Side-chain requirements of a minibinder against a Burkholderiaceae antirestriction protein

The starting design was a three-helix minibinder of 67 residues, which lay with its first two helices and their connecting loop against a largely helical face of an antirestriction protein from Burkholderiaceae. All structures and binding outcomes described here were computed, and none was measured experimentally.

Target sequence: MMPITVTKVSDAQRLNFLPSMFGSTMMRAEALLFNYAEQLAPDSYRGGYWDYYKTSNDTGYAAPSTPERYKLAVQGNGFEGEMSNDAAGIVFTLYVFNQLCHQTHARGLHELSEELADRYYALREYAMQHAERGLILHAID

Starting binder: MSEEALELVDLFFALIERGGNDGGLDFDDPDAEDFLEKFEEAWEEFVSEGSKEAIEELERLMRRYRR

Folding the sequences together gives this model.
């Protein structure tokens, strides 16, 4: 299995990130990213700038640039833990892909739903090689 | 993605940024939900067909959402 590489999206290319990852649901995706950060990390997330990242296996994620450490609490699975802002961003983005995949499927947007599902699993594959994989995988369980 | 689509994306996110610090959209607001559904349908039609009608609908939705 080849290593998955990640590249930070440049300022010049930021405009393309959300539509390339989320298609027509790009605005819902941005709002959901903010909402999941507030919901899962209410003691850490205070708004601010988000960096965008693309992976070599055709997916990506967004991560808050501040603070550098995120305390997450996931009520549904009992996870409580602290991770980097990069790892937290992967968690938030996995939740967004999952929710939008379900929503678009229910609305009959099956092609978009399949694309979102593919990006979810590709990002999960990247998460499995991440230094904080134990925390990420537990948070999304 | 076409240059027209990228210009609309730029306008949409500028509009959202101007409307609120954290994206400005409230999923519990039925006006925001109605806008999002109509935008998403018009966007899917634009991507699949590239029609002038779809672009005009997206522009009209933006004007209505701003006020």
């Amino acid at each position: 299995m080849m290593p998955i590489t990640v590249t930070k999206v440049s300022d010049a290319q930021r405009l393309n990130f959300l539509p390339s990852m989320f298609g027509s649901t790009m605005m819902r995706a941005e709002a959901l990213l903010f909402n999941y950060a507030e919901q899962l990390a209410p003691d850490s997330y205070r708004g601010g700038y988000w960096d965008y990242y693309k992976t070599s296996n055709d997916t990506g994620y967004a991560a808050p640039s501040t603070p550098e450490r995120y305390k997450l609490a996931v009520q549904g699975n009992g996870f409580e833990g602290e991770m980097s802002n990069d790892a937290a961003g992967i968690v938030f983005t996995l939740y967004v892909f999952n929710q939008l995949c379900h929503q678009t499927h229910a609305r009959g947007l099956h092609e978009l739903s399949e694309e979102l599902a593919d990006r979810y699993y590709a990002l999960r594959e990247y998460a499995m090689q991440h230094a904080e994989r134990g925390l990420i995988l537990h948070a999304i369980d | 993605m076409s240059e027209e689509a990228l210009e609309l994306v730029d306008l949409f996110f500028a509009l959202i940024e101007r409307g609120g610090n954290d994206g400005g959209l409230d999923f519990d607001d039925p006006d925001a939900e109605d806008f999002l559904e109509k935008f998403e349908e018009a966007w899917e039609e634009f991507v699949s067909e590239g029609s002038k009608e779809a672009i005009e609908e997206l522009e009209r939705l933006m004007r209505r959402y701003r006020r």

The binder's Phe12, Leu25, Phe35, Leu36 and Phe39 gathered around target Met27. Beside this hydrophobic cluster, binder Glu33 and Glu40 formed salt bridges with target Arg28, and Glu40 also paired with target Arg107. Below, residues belong to the binder unless assigned to the target.

1. Mutating Phe13 to Tyr and Glu33 to Arg lowered computed binding. Phe13 had rested against target Leu18 and Glu30, while Glu33 had paired with target Arg28. The variant could not be placed reliably, so repulsion between the two arginines, or a poorly accommodated tyrosine hydroxyl, could only be inferred.

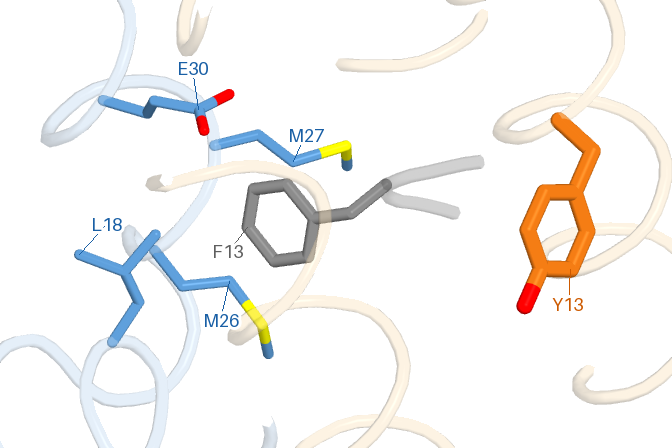
Phe13 to Tyr, overlaid on the earlier pose near target Leu18, Met26, Met27 and Glu30, with the old side chain gray, the new one orange and target residues blue. Dashes in these pictures mark polar contacts in a single prediction; the text follows the consensus of the predictions, so the two can differ.

2. Leu6 to Ala with Asp10 to Gly was inferior to the starting design by the score. Asp10 had lain against target Leu15, and Leu6 had grazed target Leu15 and Asn16. No dependable pose emerged, but the shorter residues may have uncovered this patch, and glycine may have loosened the first helix.

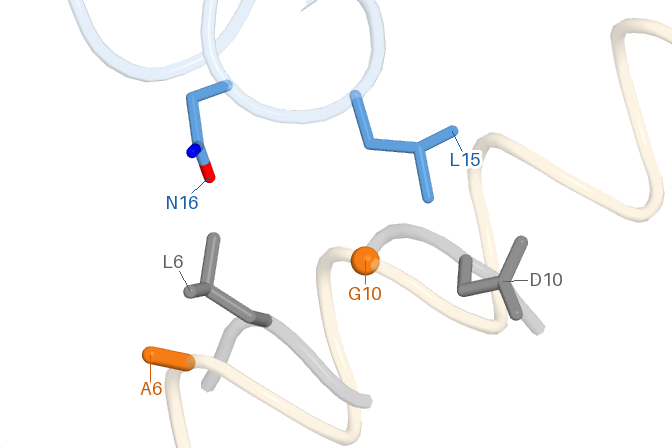
Leu6 to Ala and Asp10 to Gly, beside target Leu15 and Asn16.

3. With Leu15 to Ile and Glu37 to Leu, computed binding went up, and this variant became the best design so far. Position 15 had no stable target contact in either form, and position 37 still only brushed target Arg28 and Arg107. Elsewhere, Glu17 came near the like charge of target Glu30. These contacts did not explain the gain.

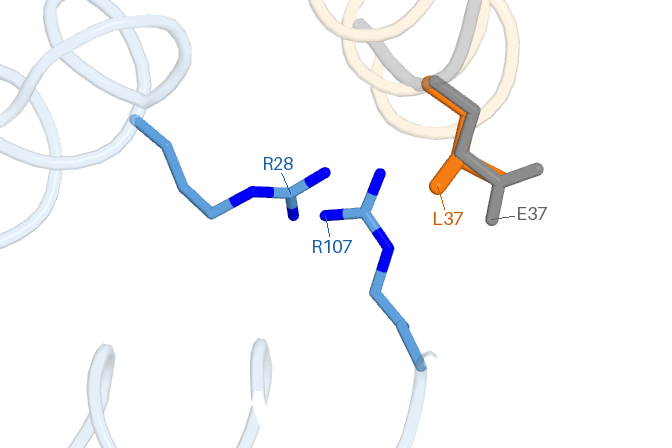
Glu37 to Leu, near target Arg28 and Arg107.

4. Leu36 to Phe with Phe39 to His was computed to be strongly unfavorable. Leu36 had contacted target Met27 and Arg28, and Phe39 had covered target Met26 and Met27. The variant's placement was uncertain; a bulkier residue at 36 or a more polar ring at 39 plausibly disturbed the fit around the methionines.

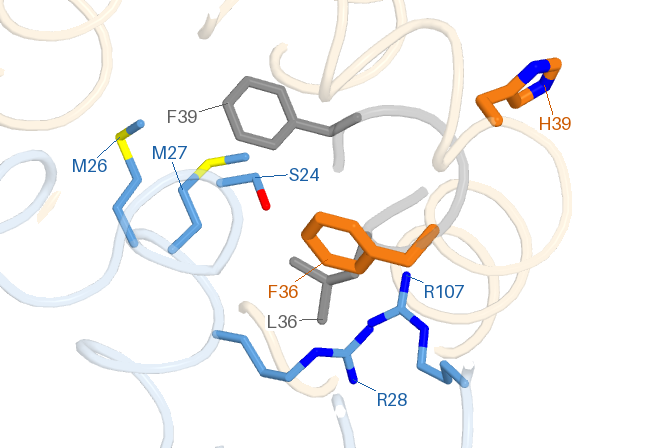
Leu36 to Phe and Phe39 to His, overlaid on the earlier pose near target Met26, Met27 and Arg28.

5. Computed binding fell when Asp10 was changed to Tyr and Leu36 to Val. The original residues had met target Leu15 and target Met27 and Arg28, respectively, and no reliable new contacts could be assigned. Valine is shorter than leucine and less suited to helices. Together with trial 4, this suggested a preference for leucine's shape, although neither trial isolated it.

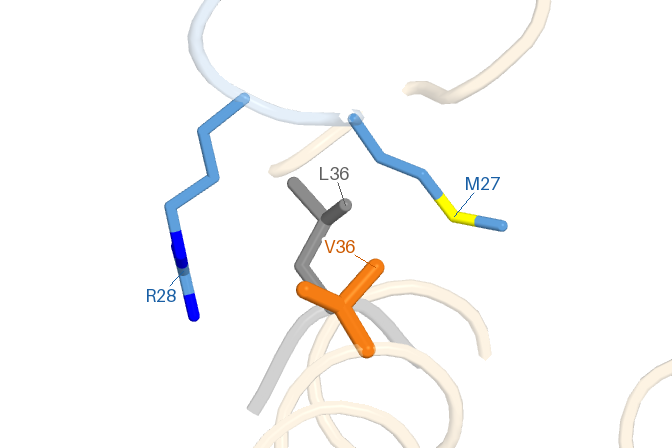
Leu36 to Val, beside target Met27 and Arg28.

6. Leu37 to Trp with Glu40 to Asn was far inferior by the score. Glu40 had bridged target Arg28 and Arg107 while lying against target Ser24 and Thr25, whereas Leu37 had been peripheral. The variant had no well-defined pose. Neutral asparagine cannot form those salt bridges, a likely cost, though the large tryptophan may also have interfered.

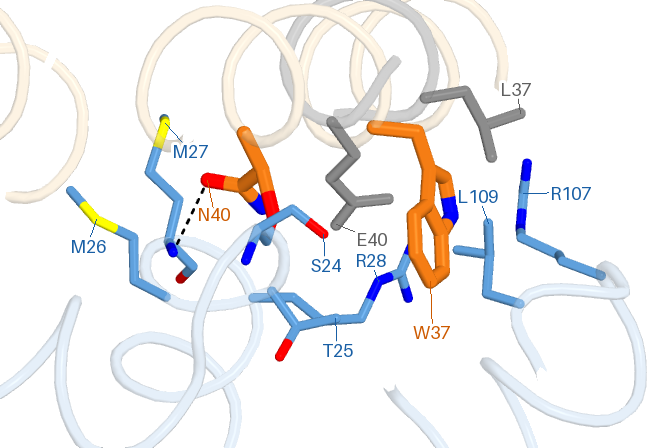
Glu40 to Asn and Leu37 to Trp, with target residues including Ser24, Thr25, Arg28 and Arg107.

7. Mutating Val9 to Leu and Glu44 to Ala sent computed binding sharply down. Val9 had fitted against target Leu15, Pro19 and Met26, and Glu44 had hydrogen-bonded to target Ser24. With the new arrangement unresolved, crowding by leucine and loss of the hydrogen bond were both possible causes.

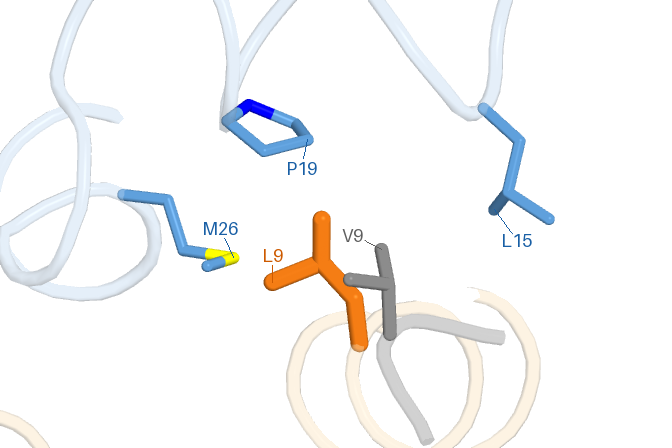
Val9 to Leu, overlaid on the earlier pose near target Leu15, Pro19 and Met26.

8. Glu33 to Ser with Phe39 to Leu was computed to be highly unfavorable. The mutations removed a charged partner of target Arg28 and the aromatic ring over target Met26 and Met27, and no trustworthy pose remained. Either loss could have mattered, since serine lacks the charge and leucine lacks the broad face that suits methionine packing.

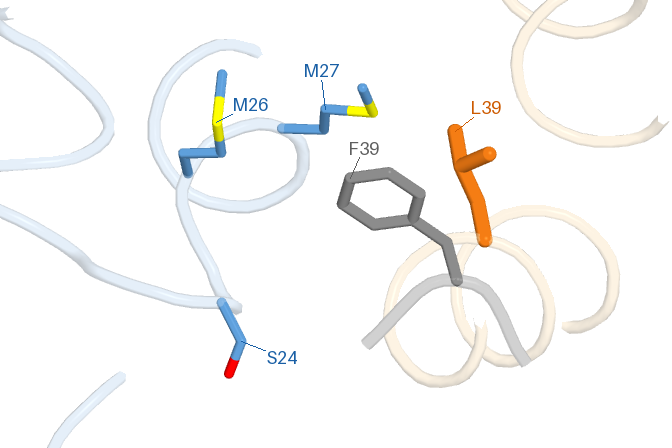
Phe39 to Leu, beside target Ser24, Met26 and Met27.

9. Glu59 to Leu with Tyr65 to Gln raised computed binding greatly over the trial 3 design, and both mutations were carried forward. Glu59 had made no lasting contact, but Leu59 brought the third helix against target Leu15 and Pro19. Position 65 stayed out of the interface. The binder shifted: Ile15 reached target Met27 and the Leu25 backbone hydrogen-bonded to target Asn35, while Met1 and Leu6 lost contacts and Asp22 neared the like-charged target Glu38. Leucine's fit to a nonpolar patch was a plausible, but not isolated, source of the gain.

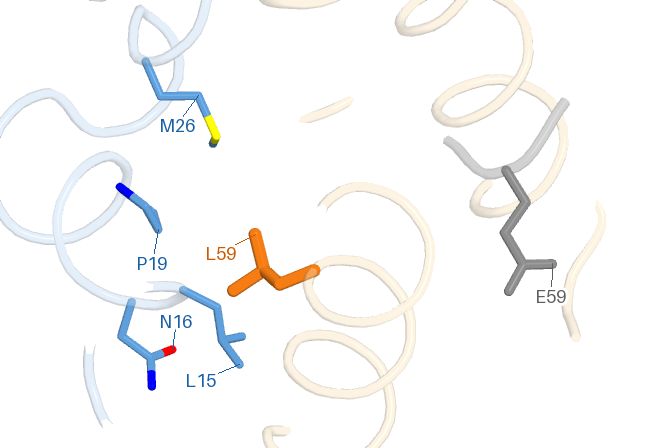
Glu59 to Leu, with the old binder overlaid on the new pose near target Leu15, Asn16, Pro19 and Met26.

10. Gly23 to Met with Glu44 to Ser proved far inferior by the score to the best design so far. Gly23 had skimmed target Ala31 and Phe34, whereas Met23 settled on target Met27. In the shifted pose, Phe12 left that methionine, Leu25 lost its hydrogen bond and Leu59 left target Pro19. Ser44 lacked the bond to target Ser24, suggesting, with trial 7, that glutamate's reach was useful.

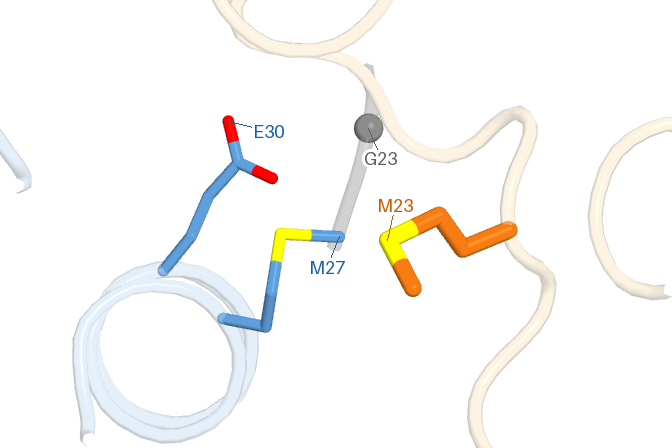
Gly23 to Met, with the old binder overlaid on the new pose near target Met27 and Glu30.

11. Ala14 to Lys with Arg66 to Thr was computed to be favorable, and both mutations were kept. Neither new residue held a steady target contact. Arg66's salt bridge to target Glu30 was lost, but Arg64 took it over, while Trp43 gained target Pro19 and Leu59 gained target Asn16. The benefit therefore appeared to be indirect.

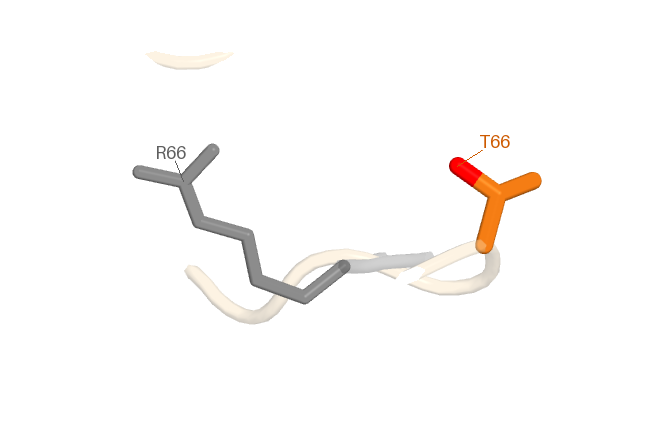
Arg66 to Thr, with the old binder overlaid on the new pose and no target residue near enough to draw.

12. Computed binding went down with Gly19 to Tyr and Asp22 to Leu. Tyr19 found no stable partner, and position 22 exchanged target Tyr45 for target Met27, Glu30, Ala31 and Phe34. Despite this added packing, Leu25 lost its hydrogen bond, Arg64 its salt bridge and Phe27 its contact with target Arg28. The altered loop may have cost more than it gained.

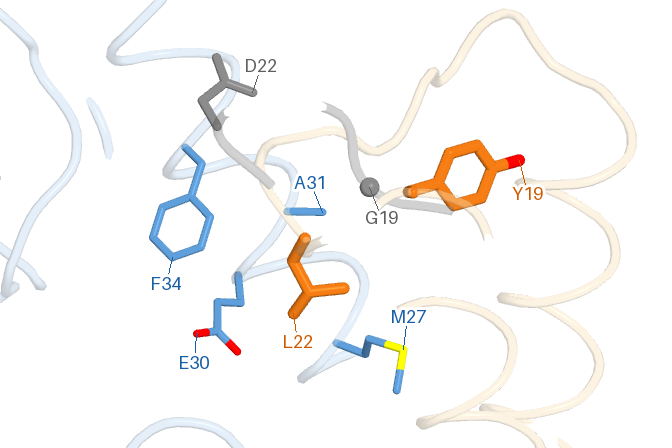
Asp22 to Leu and Gly19 to Tyr, with the old binder overlaid on the new pose near target Met27, Glu30, Ala31 and Phe34.

13. Lys52 to Gln with Arg60 to Glu was inferior by the score. Gln52 only grazed target Asn16, and Glu60 kept little of arginine's contact with target Leu15, perhaps because its side chain is shorter. Leu59 gained target Met26, but the contacts acquired in trial 11 disappeared.

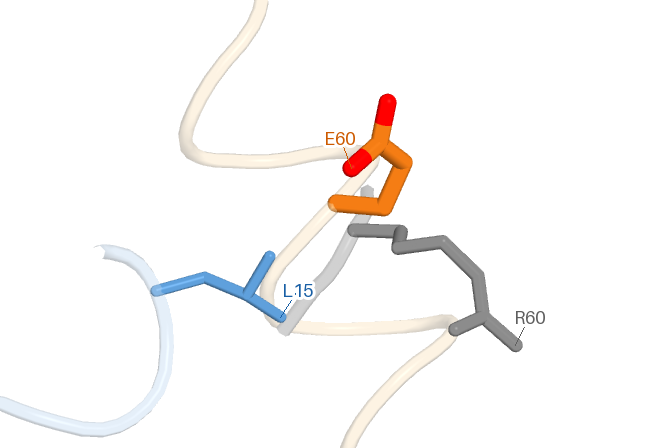
Arg60 to Glu, beside target Leu15.

14. Changing Leu25 to Gly and Glu53 to Ala reduced computed binding steeply. Gly25 kept the backbone hydrogen bond to target Asn35 but lost the packing against target Ala31, while position 53 remained outside the interface. The binder moved, gaining contacts through Met1 and Val9 and losing others through Ile15, Trp43 and Leu59. The leucine side chain may have helped to seat the loop.

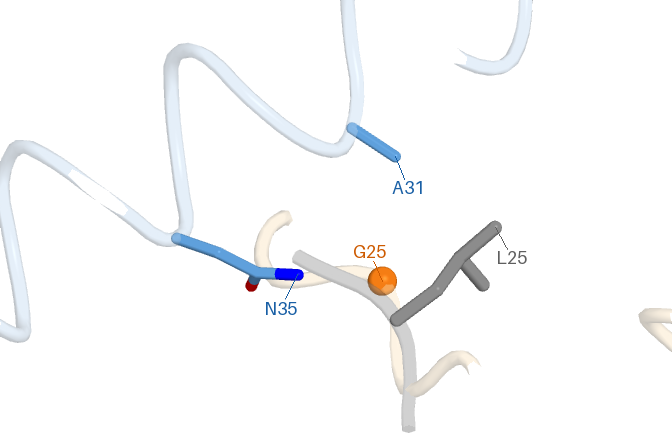
Leu25 to Gly, beside target Ala31 and Asn35.

15. Phe39 to Tyr with Glu56 to Leu was computed to be very unfavorable. Tyr39 still covered target Met26 and Met27, and position 56 still scarcely reached target Asn16. Some packing was gained elsewhere, but Ile15 left target Met27 and Leu25 left target Ala31 and Asn35. The added hydroxyl may have disturbed a site fitted to phenylalanine, consistent with trials 4 and 8.

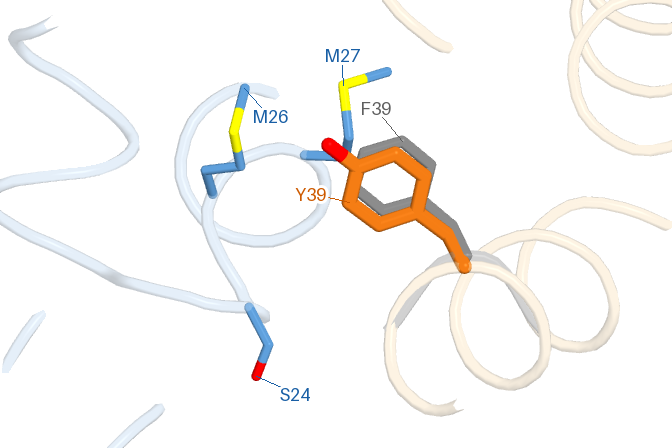
Phe39 to Tyr, beside target Ser24, Met26 and Met27.

16. Phe35 to Tyr with Arg60 to Glu lowered computed binding. Neither ring at position 35 engaged the target steadily. As in trial 13, Glu60 hardly met target Leu15, Trp43 lost target Pro19 and Leu59 lost target Asn16. The repetition pointed toward the shared mutation, although it was never tested alone.

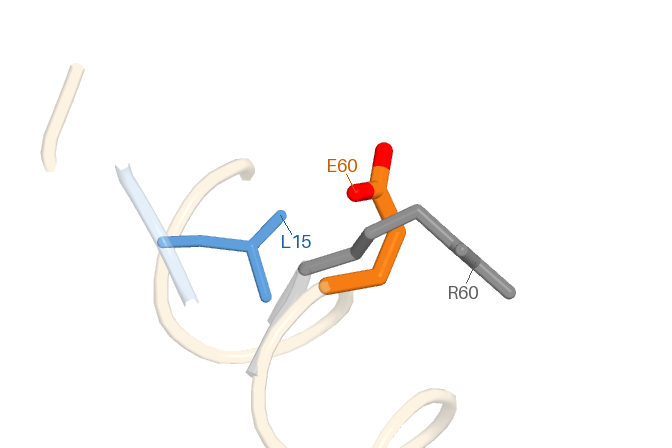
Arg60 to Glu, shown with target Leu15.

The best design overall came from trial 11 and was far superior to the start by the score, with a confidently predicted interface. It carried Leu15 to Ile, Glu37 to Leu, Glu59 to Leu, Tyr65 to Gln, Ala14 to Lys and Arg66 to Thr.

Final binder: MSEEALELVDLFFKIIERGGNDGGLDFDDPDAEDFLLKFEEAWEEFVSEGSKEAIEELLRLMRRQTR

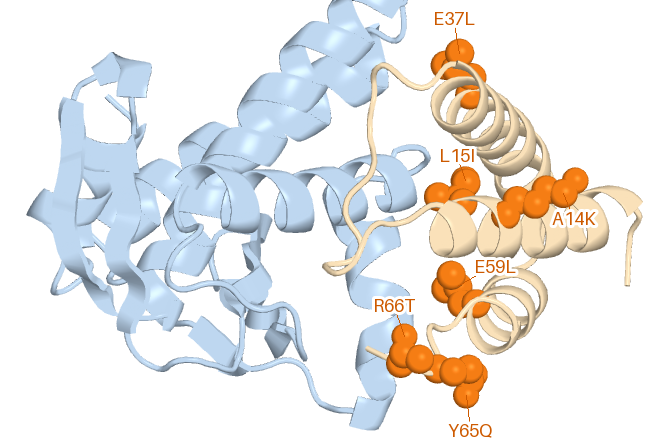
The final complex, with the target pale blue, the binder pale orange and side chains that differ from the start as orange spheres.

Because mutations came in pairs, preferences at single positions remained inferences. The predictions favored hydrophobic cover of target Met26 and Met27 by Phe12, Ile15, Leu36, Phe39 and Trp43, extended over the target's Leu15 and Pro19 patch by Leu59 and the long Arg60. Around this core, they favored glutamates at 33 and 40 facing the target's arginines, Glu44 reaching target Ser24, and Arg64 opposite target Glu30. In the loop, nonpolar Leu25 and Phe27 lay against target Ala31, with a backbone hydrogen bond from Leu25 to target Asn35. The predictions argued against removing those interface charges, resizing Leu36, replacing Phe39 even with tyrosine, stripping the side chain from Leu25, or adding hydrophobic bulk to the loop at the expense of existing contacts.